Fitting a minibinder to a YpoC family protein

The surface that this minibinder covers on its target, a YpoC family protein from Bacillales, is built from helices and their adjoining loops. Aromatic side chains occupy its middle, with polar and charged groups on either side.

Target sequence: MHKAGMDRKALLYSCWNNWLDMKEKIEEAYKQKNPEAANLIDIAIGNYLEMLGLFMNTESSSIDMSLIEPLNGIERLQYIRTKRAGHFAYVQLDALYSEAMKKAVSRLAMIK

Starting binder, 64 residues: SELEELLEAVKAAIKIQEKEYDRVFNKDDKSDEDYAKVKELHKILHVLLQAKFDLRKIIARLNQ

The predicted pose of the binder on its target:
């Protein structure tokens, strides 16, 4: 499939900036014990998966094949989905984002 | 097996520490000690989760 005009670096930073915008809202929702926190986490997981999708190893869009997936990323994401009522799920998601971003920046610096 | 027993112990420890994390995080008037406890529990839970994931992978490989 042809994707004319795509700029992977711009799309990466778009996903990253979406995360930075969501963090404050998610933290505030947990602080106030607002059950909306779980829904915000689900939205943030979707954005995380889009970010991973920018660096696929094949033409397949399978998340299992992302070149920037963190260590134990699938298991950690499943933990987050299951435990998103608690604030520690957000702490784990933040770690996944940060680790994936480091890998993505490194790959952009090496490959163009 | 001994590895399966260890896995169950790790899972139980995670459950205990998750409950304590939630209890302390949700306190209305946190002391300096409470904030330090949340940071400590963050580190403990991270280690326990990694141990759980690694043990599950080891057990899965041994059962192939």
């Amino acid at each position: 499939m042809h994707k004319a005009g795509m700029d992977r670096k711009a799309l990466l930073y778009s996903c990253w900036n979406n995360w930075l915008d969501m963090k404050e809202k998610i933290e505030e929702a947990y602080k106030q014990k607002n059950p909306e926190a779980a829904n915000l986490i689900d939205i943030a997981i979707g954005n995380y998966l889009e970010m991973l999708g920018l660096f696929m190893n094949t033409e397949s869009s399978s998340i299992d094949m992302s070149l920037i997936e963190p260590l134990n990323g699938i298991e950690r994401l499943q933990y987050i989905r299951t435990k998103r009522a608690g604030h520690f799920a957000y702490v784990q998601l933040d770690a996944l984002y940060s680790e994936a971003m480091k890998k993505a920046v490194s790959r952009l610096a090496m490959i163009k | 097996s001994e590895l399966e027993e260890l896995l169950e112990a790790v899972k139980a420890a995670i459950k205990i520490q998750e409950k304590e994390y939630d209890r302390v995080f949700n306190k209305d008037d946190k002391s300096d000690e409470d904030y330090a406890k949340v940071k400590e529990l963050h580190k403990i839970l991270h280690v326990l989760l990694q141990a759980k994931f690694d043990l599950r992978k080891i057990i899965a490989r041994l059962n192939q």

All structures and effects on binding described here are computed rather than measured, and they may be mistaken.

On the binder's first helix, Glu18 meets the target's Tyr79 and Lys83, Tyr21 meets His87 and Phe88, and Phe25 lies against Tyr30 and His87. Binder Asn26 and Asp28 reach target Lys33. The second helix brings His42, Leu45 and Leu49 to the area around target Phe88, and Phe53 and Lys57 to target Asn72 and Glu75. Each trial makes one change to the parent, the best design so far, and is compared with it.

The first trial puts tyrosine in place of Leu45, on the second helix, and ranks far worse. Leucine rests against target Phe88, whereas the variant cannot be placed reliably on the target. A longer, rigid ring may not fit where the leucine does. The starting design remains the parent.

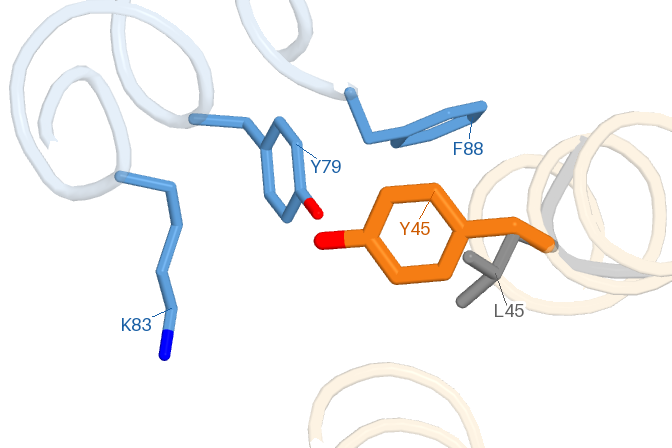
Tyrosine (orange) in place of Leu45 (gray), overlaid on the parent's pose, with target Tyr79, Lys83 and Phe88 in blue. These views use one predicted model apiece and draw its polar contacts as dashes; a bond that most other predictions lack is treated as absent in the text.

Arginine in place of Phe25, on the first helix, is predicted to be very damaging. The phenyl ring lies against target Tyr30 and His87, and with arginine no dependable binding arrangement emerges. A flexible, positively charged chain is probably a poor substitute beside these rings.

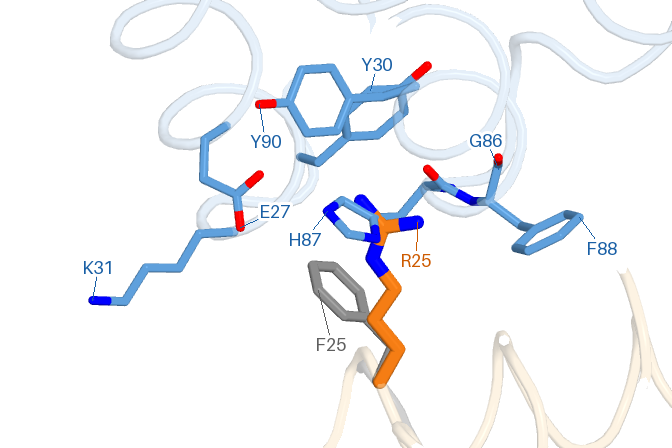
Arginine in place of Phe25, overlaid on the parent's pose, near target Tyr30, Lys31, His87 and Phe88.

With aspartate in place of Glu18, on the first helix, the design ranks far worse. Glutamate lies along target Tyr79 and Lys83, forming a hydrogen bond to the tyrosine and a salt bridge to the lysine. The variant's position is uncertain. Aspartate keeps the charge but is one carbon shorter, which suggests that reach matters.

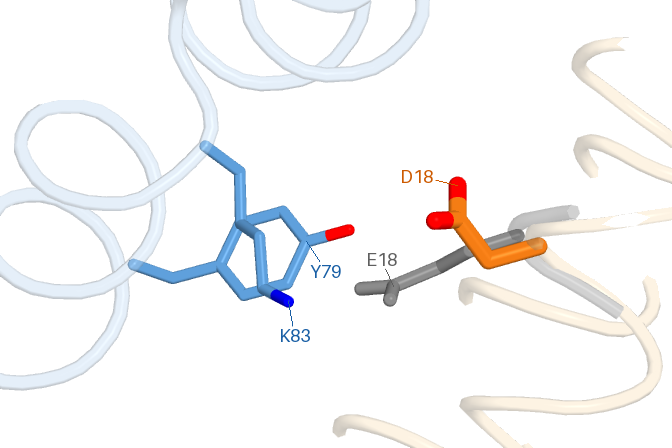
Aspartate in place of Glu18, overlaid on the parent's pose, with target Tyr79 and Lys83.

Methionine in place of Leu49, on the second helix, is predicted to impair binding. Both side chains touch target Tyr79, Phe88 and Gln92, but the variant loses the salt bridge from binder Lys57 to target Glu75. The longer methionine may shift the helix enough to disturb that distant pair.

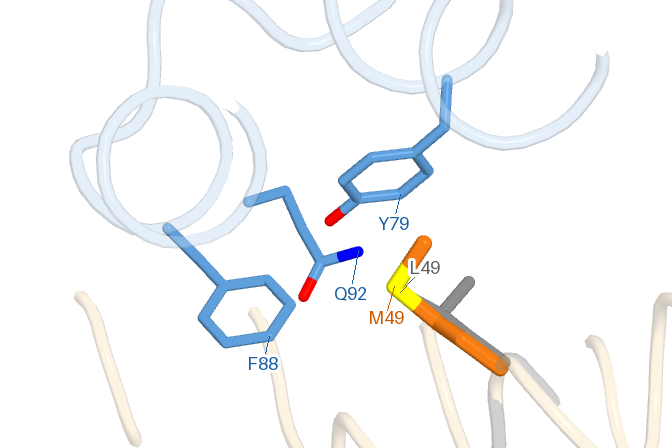
Methionine in place of Leu49, with target Tyr79, Phe88 and Gln92.

The next trial, serine in place of Glu18, ranks far worse. The model gives no trustworthy placement for this variant. Serine can form hydrogen bonds, but it lacks the charge that pairs glutamate with target Lys83 and is probably too short to reach Tyr79.

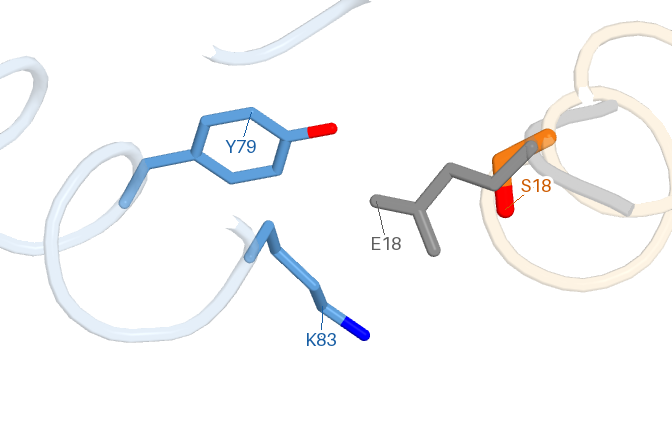
Serine in place of Glu18, overlaid on the parent's pose, beside target Tyr79 and Lys83.

Putting methionine in place of Phe25 is predicted to be damaging. Methionine keeps the contact with target His87 but loses the one with Tyr30. Hydrophobic character alone seems insufficient here, perhaps because it takes a broad, flat ring to span both partners.

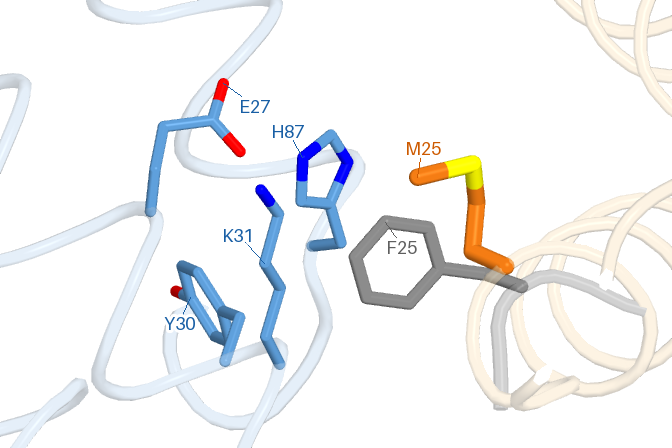
Methionine in place of Phe25, with target Glu27, Tyr30, Lys31 and His87.

Valine in place of Glu18 is predicted to impair binding severely. The complex becomes too uncertain for new contacts to be read. Short and nonpolar, valine can supply neither the hydrogen bond to target Tyr79 nor the salt bridge to Lys83. Taken with aspartate and serine, it suggests a need for both length and charge.

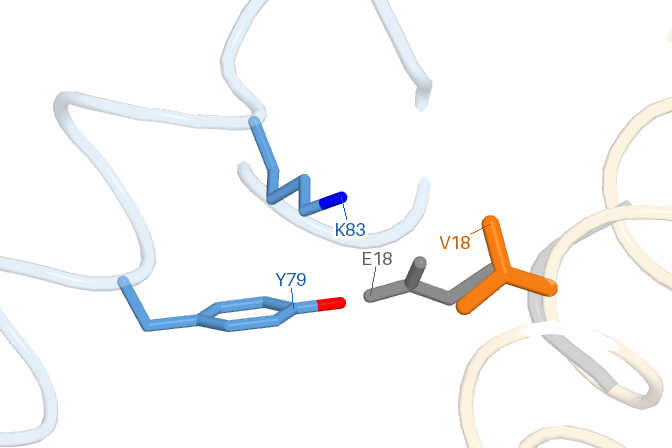
Valine in place of Glu18, overlaid on the parent's pose, near target Tyr79 and Lys83.

A variant with arginine in place of His46, on the second helix, ranks far worse. Histidine only grazes target Phe88 and Gln92, and the variant has no reliable placement, so the contacts do not explain so large a loss. Arginine's length or charge may be hard to accommodate.

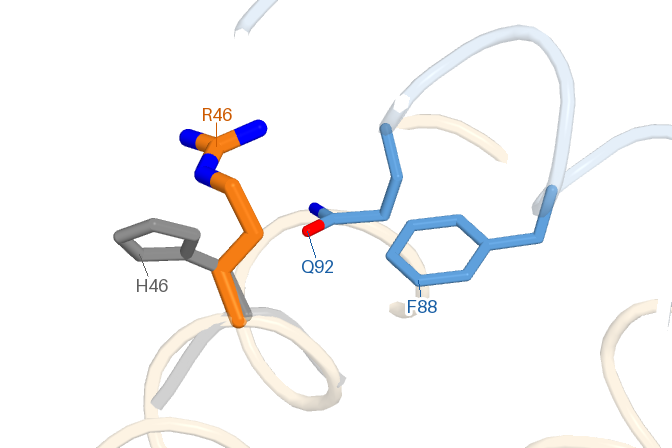
Arginine in place of His46, overlaid on the parent's pose, with target Phe88 and Gln92.

Tyrosine in place of Leu49 is predicted to be highly damaging. Leucine sits among target Tyr79, Phe88 and Gln92, while the tyrosine variant finds no convincing fit. Aromatic neighbours can favor another ring, but there is probably too little room for one here.

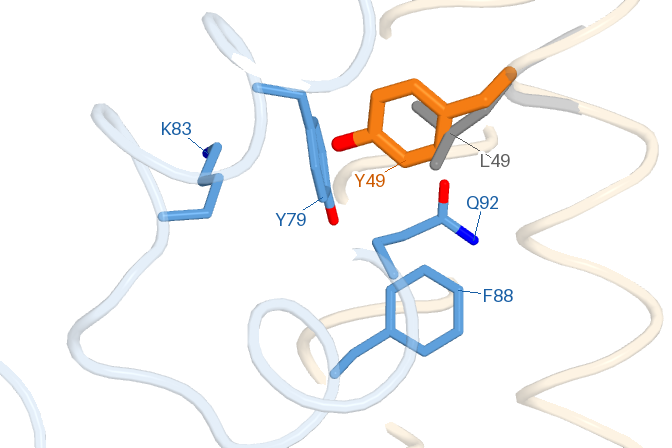
Tyrosine in place of Leu49, overlaid on the parent's pose, among target Tyr79, Lys83, Phe88 and Gln92.

With isoleucine in place of Leu49, the design ranks far worse. Its placement is too doubtful to show whether the contacts with target Tyr79, Phe88 and Gln92 survive. Isoleucine matches leucine in size but branches nearer the backbone, so exact shape appears to matter, as methionine and tyrosine also suggest. The parent is still the starting design.

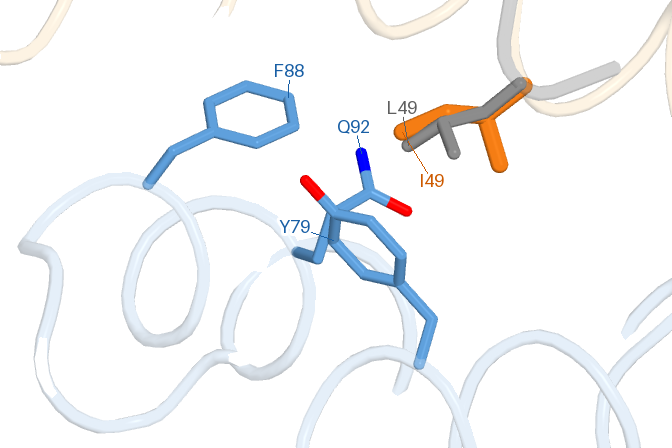
Isoleucine in place of Leu49, with target Tyr79, Phe88 and Gln92.

Tyrosine in place of Phe25 is predicted to improve binding, and the change is carried forward. The ring still lies against target Tyr30 and His87, consistent with the aromatic preference implied by arginine and methionine. The added hydroxyl may suit the partly polar surroundings, but no new hydrogen bond appears to explain the gain.

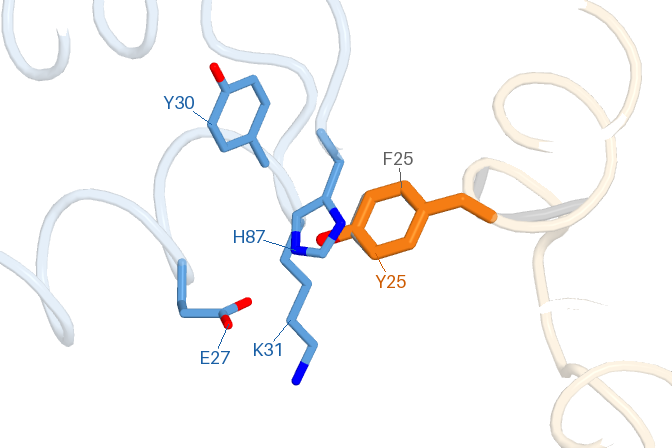
Tyrosine in place of Phe25, with target Glu27, Tyr30, Lys31 and His87.

Isoleucine in place of Phe53, on the second helix, ranks better and joins Tyr25 in the parent. Phenylalanine touches target Asn72, Glu75 and Arg76, and isoleucine keeps Asn72 and Glu75. Elsewhere, binder His46 gains a hydrogen bond to target Gln92, while binder His42 and Leu49 lose contact with target Phe88. The smaller side chain may let the helix settle differently against this polar patch.

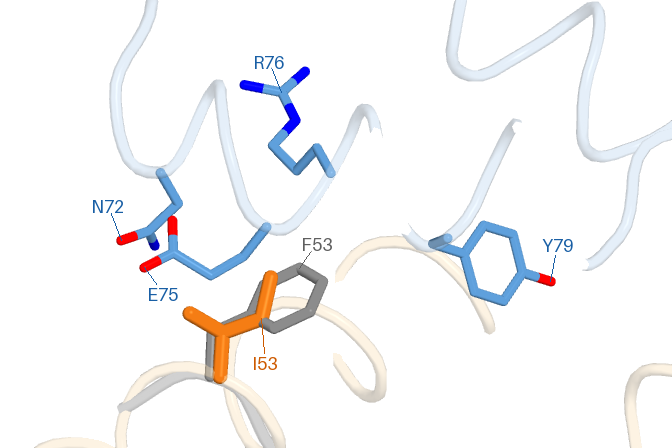
Isoleucine in place of Phe53, with target Asn72, Glu75, Arg76 and Tyr79.

Introducing tyrosine in place of His42, on the second helix, is predicted to be damaging, and the change is dropped. In this parent, histidine touches only target Val91, whereas tyrosine reaches Phe88 as well. The contacts do not account for the loss, although the larger ring may fit awkwardly.

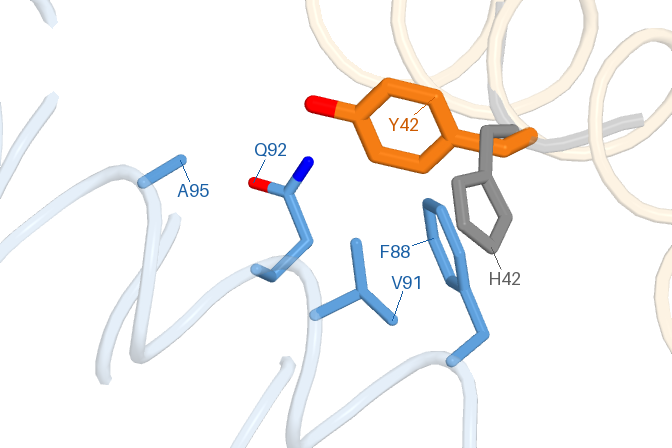
Tyrosine in place of His42, with target Phe88, Val91, Gln92 and Ala95.

Tryptophan in place of Leu45 ranks far worse, so the leucine stays. The parent's contact with target Phe88 gives way to a complex with no well-defined arrangement. As with tyrosine at this position, the likely difficulty is a bulky ring in a space suited to something smaller.

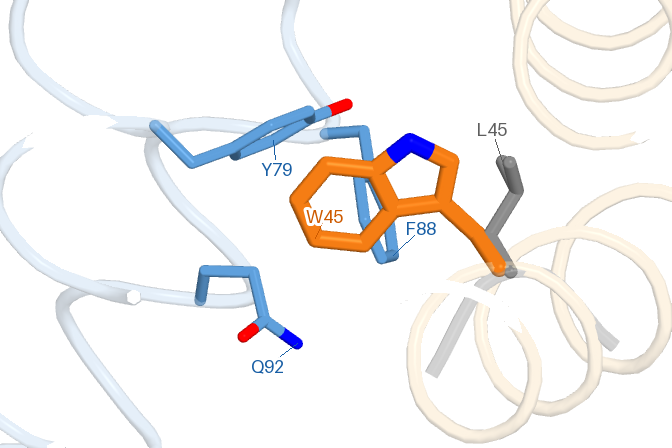
Tryptophan in place of Leu45, overlaid on the parent's pose, near target Tyr79, Phe88 and Gln92.

Glutamine in place of His42 is predicted to be advantageous, and this variant becomes the parent. Glutamine keeps histidine's contact with target Val91 and regains Phe88. Tyrosine touches the same residues yet ranks worse, so the partners alone cannot explain the gain. A slender, flexible side chain may reach them with less strain.

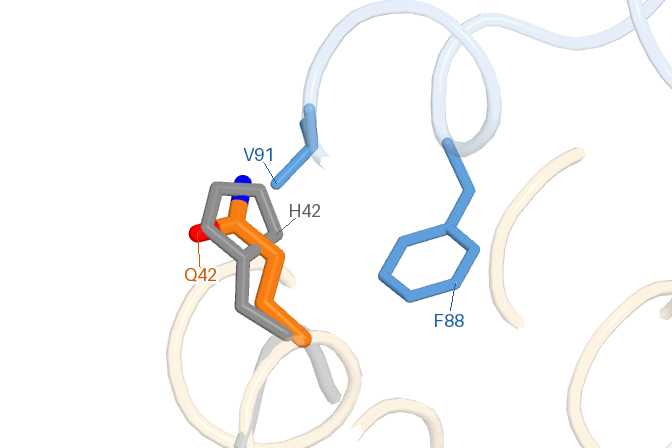
Glutamine in place of His42, with target Phe88 and Val91.

With isoleucine in place of Val38, on the second helix, the design ranks about the same, and the parent is retained. Neither residue makes a lasting contact with the target, so the extra carbon presumably has little bearing on the interface.

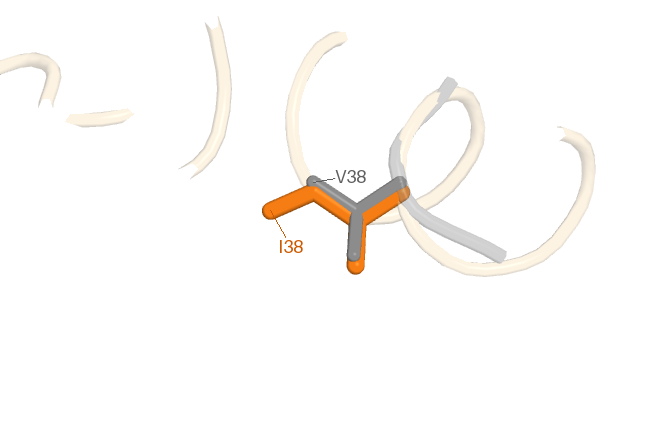
Isoleucine in place of Val38, with no target residue close enough to be drawn.

Valine in place of Asp29, in the loop between the helices, is predicted to be tolerated, ranking about level with the parent, and is not carried forward. Neither side chain consistently touches the target, which may be why removing the charge matters so little.

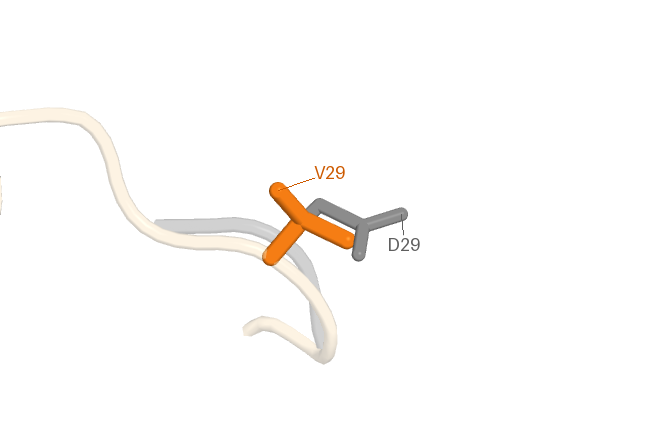
Valine in place of Asp29, with no target residue near enough to appear.

The best design overall carries Tyr25, Gln42 and Ile53. It ranks far better than the starting design, and its interface is predicted with confidence.

Final binder: SELEELLEAVKAAIKIQEKEYDRVYNKDDKSDEDYAKVKELQKILHVLLQAKIDLRKIIARLNQ

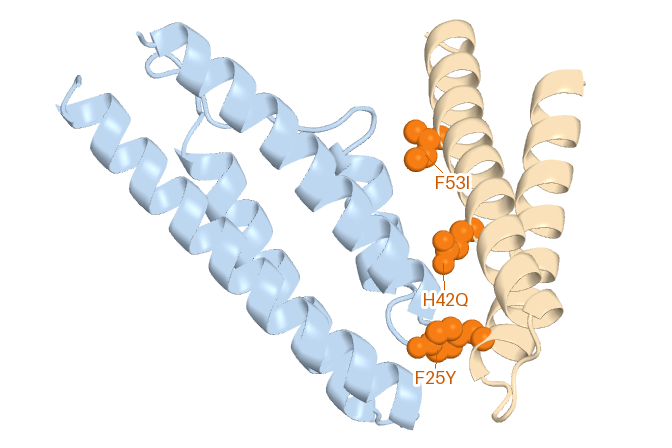
The whole final complex, with the target pale blue, the binder pale orange and the changed side chains Tyr25, Gln42 and Ile53 as orange spheres.

On the binder's first helix, the predictions favor glutamate at 18, with the reach and charge to engage target Tyr79 and Lys83. They favor an aromatic ring at 25 against target Tyr30 and His87, with tyrosine the best of those tried. On the second helix, they favor leucine at 45 against target Phe88 and leucine at 49 against Tyr79 and Gln92. Glutamine is preferred at 42, beside target Phe88 and Val91, and isoleucine over phenylalanine at 53, beside Asn72 and Glu75.

Polar contacts complete the modelled interface. Binder Tyr21 forms a hydrogen bond to target His87, and binder His46 to target Gln92, while binder Asn26 and Asp28 hold target Lys33. Binder Gln50, Asp54 and Lys57 form hydrogen bonds to target Asn72, with Lys57 also pairing with target Glu75. Of these binder positions only 46 is varied, so the importance of the others is untested.

The predictions argue against shorter side chains at 18, arginine or methionine at 25, tyrosine at 42, large rings at 45 and arginine at 46. At 49 they disfavor tyrosine and even such close relatives of leucine as methionine and isoleucine. Positions 29 and 38, which lack steady contact with the target, accept the changes tried. Overall, the predictions favor closely fitted side chains over the target's aromatic middle, flanked by polar groups long enough to reach their partners.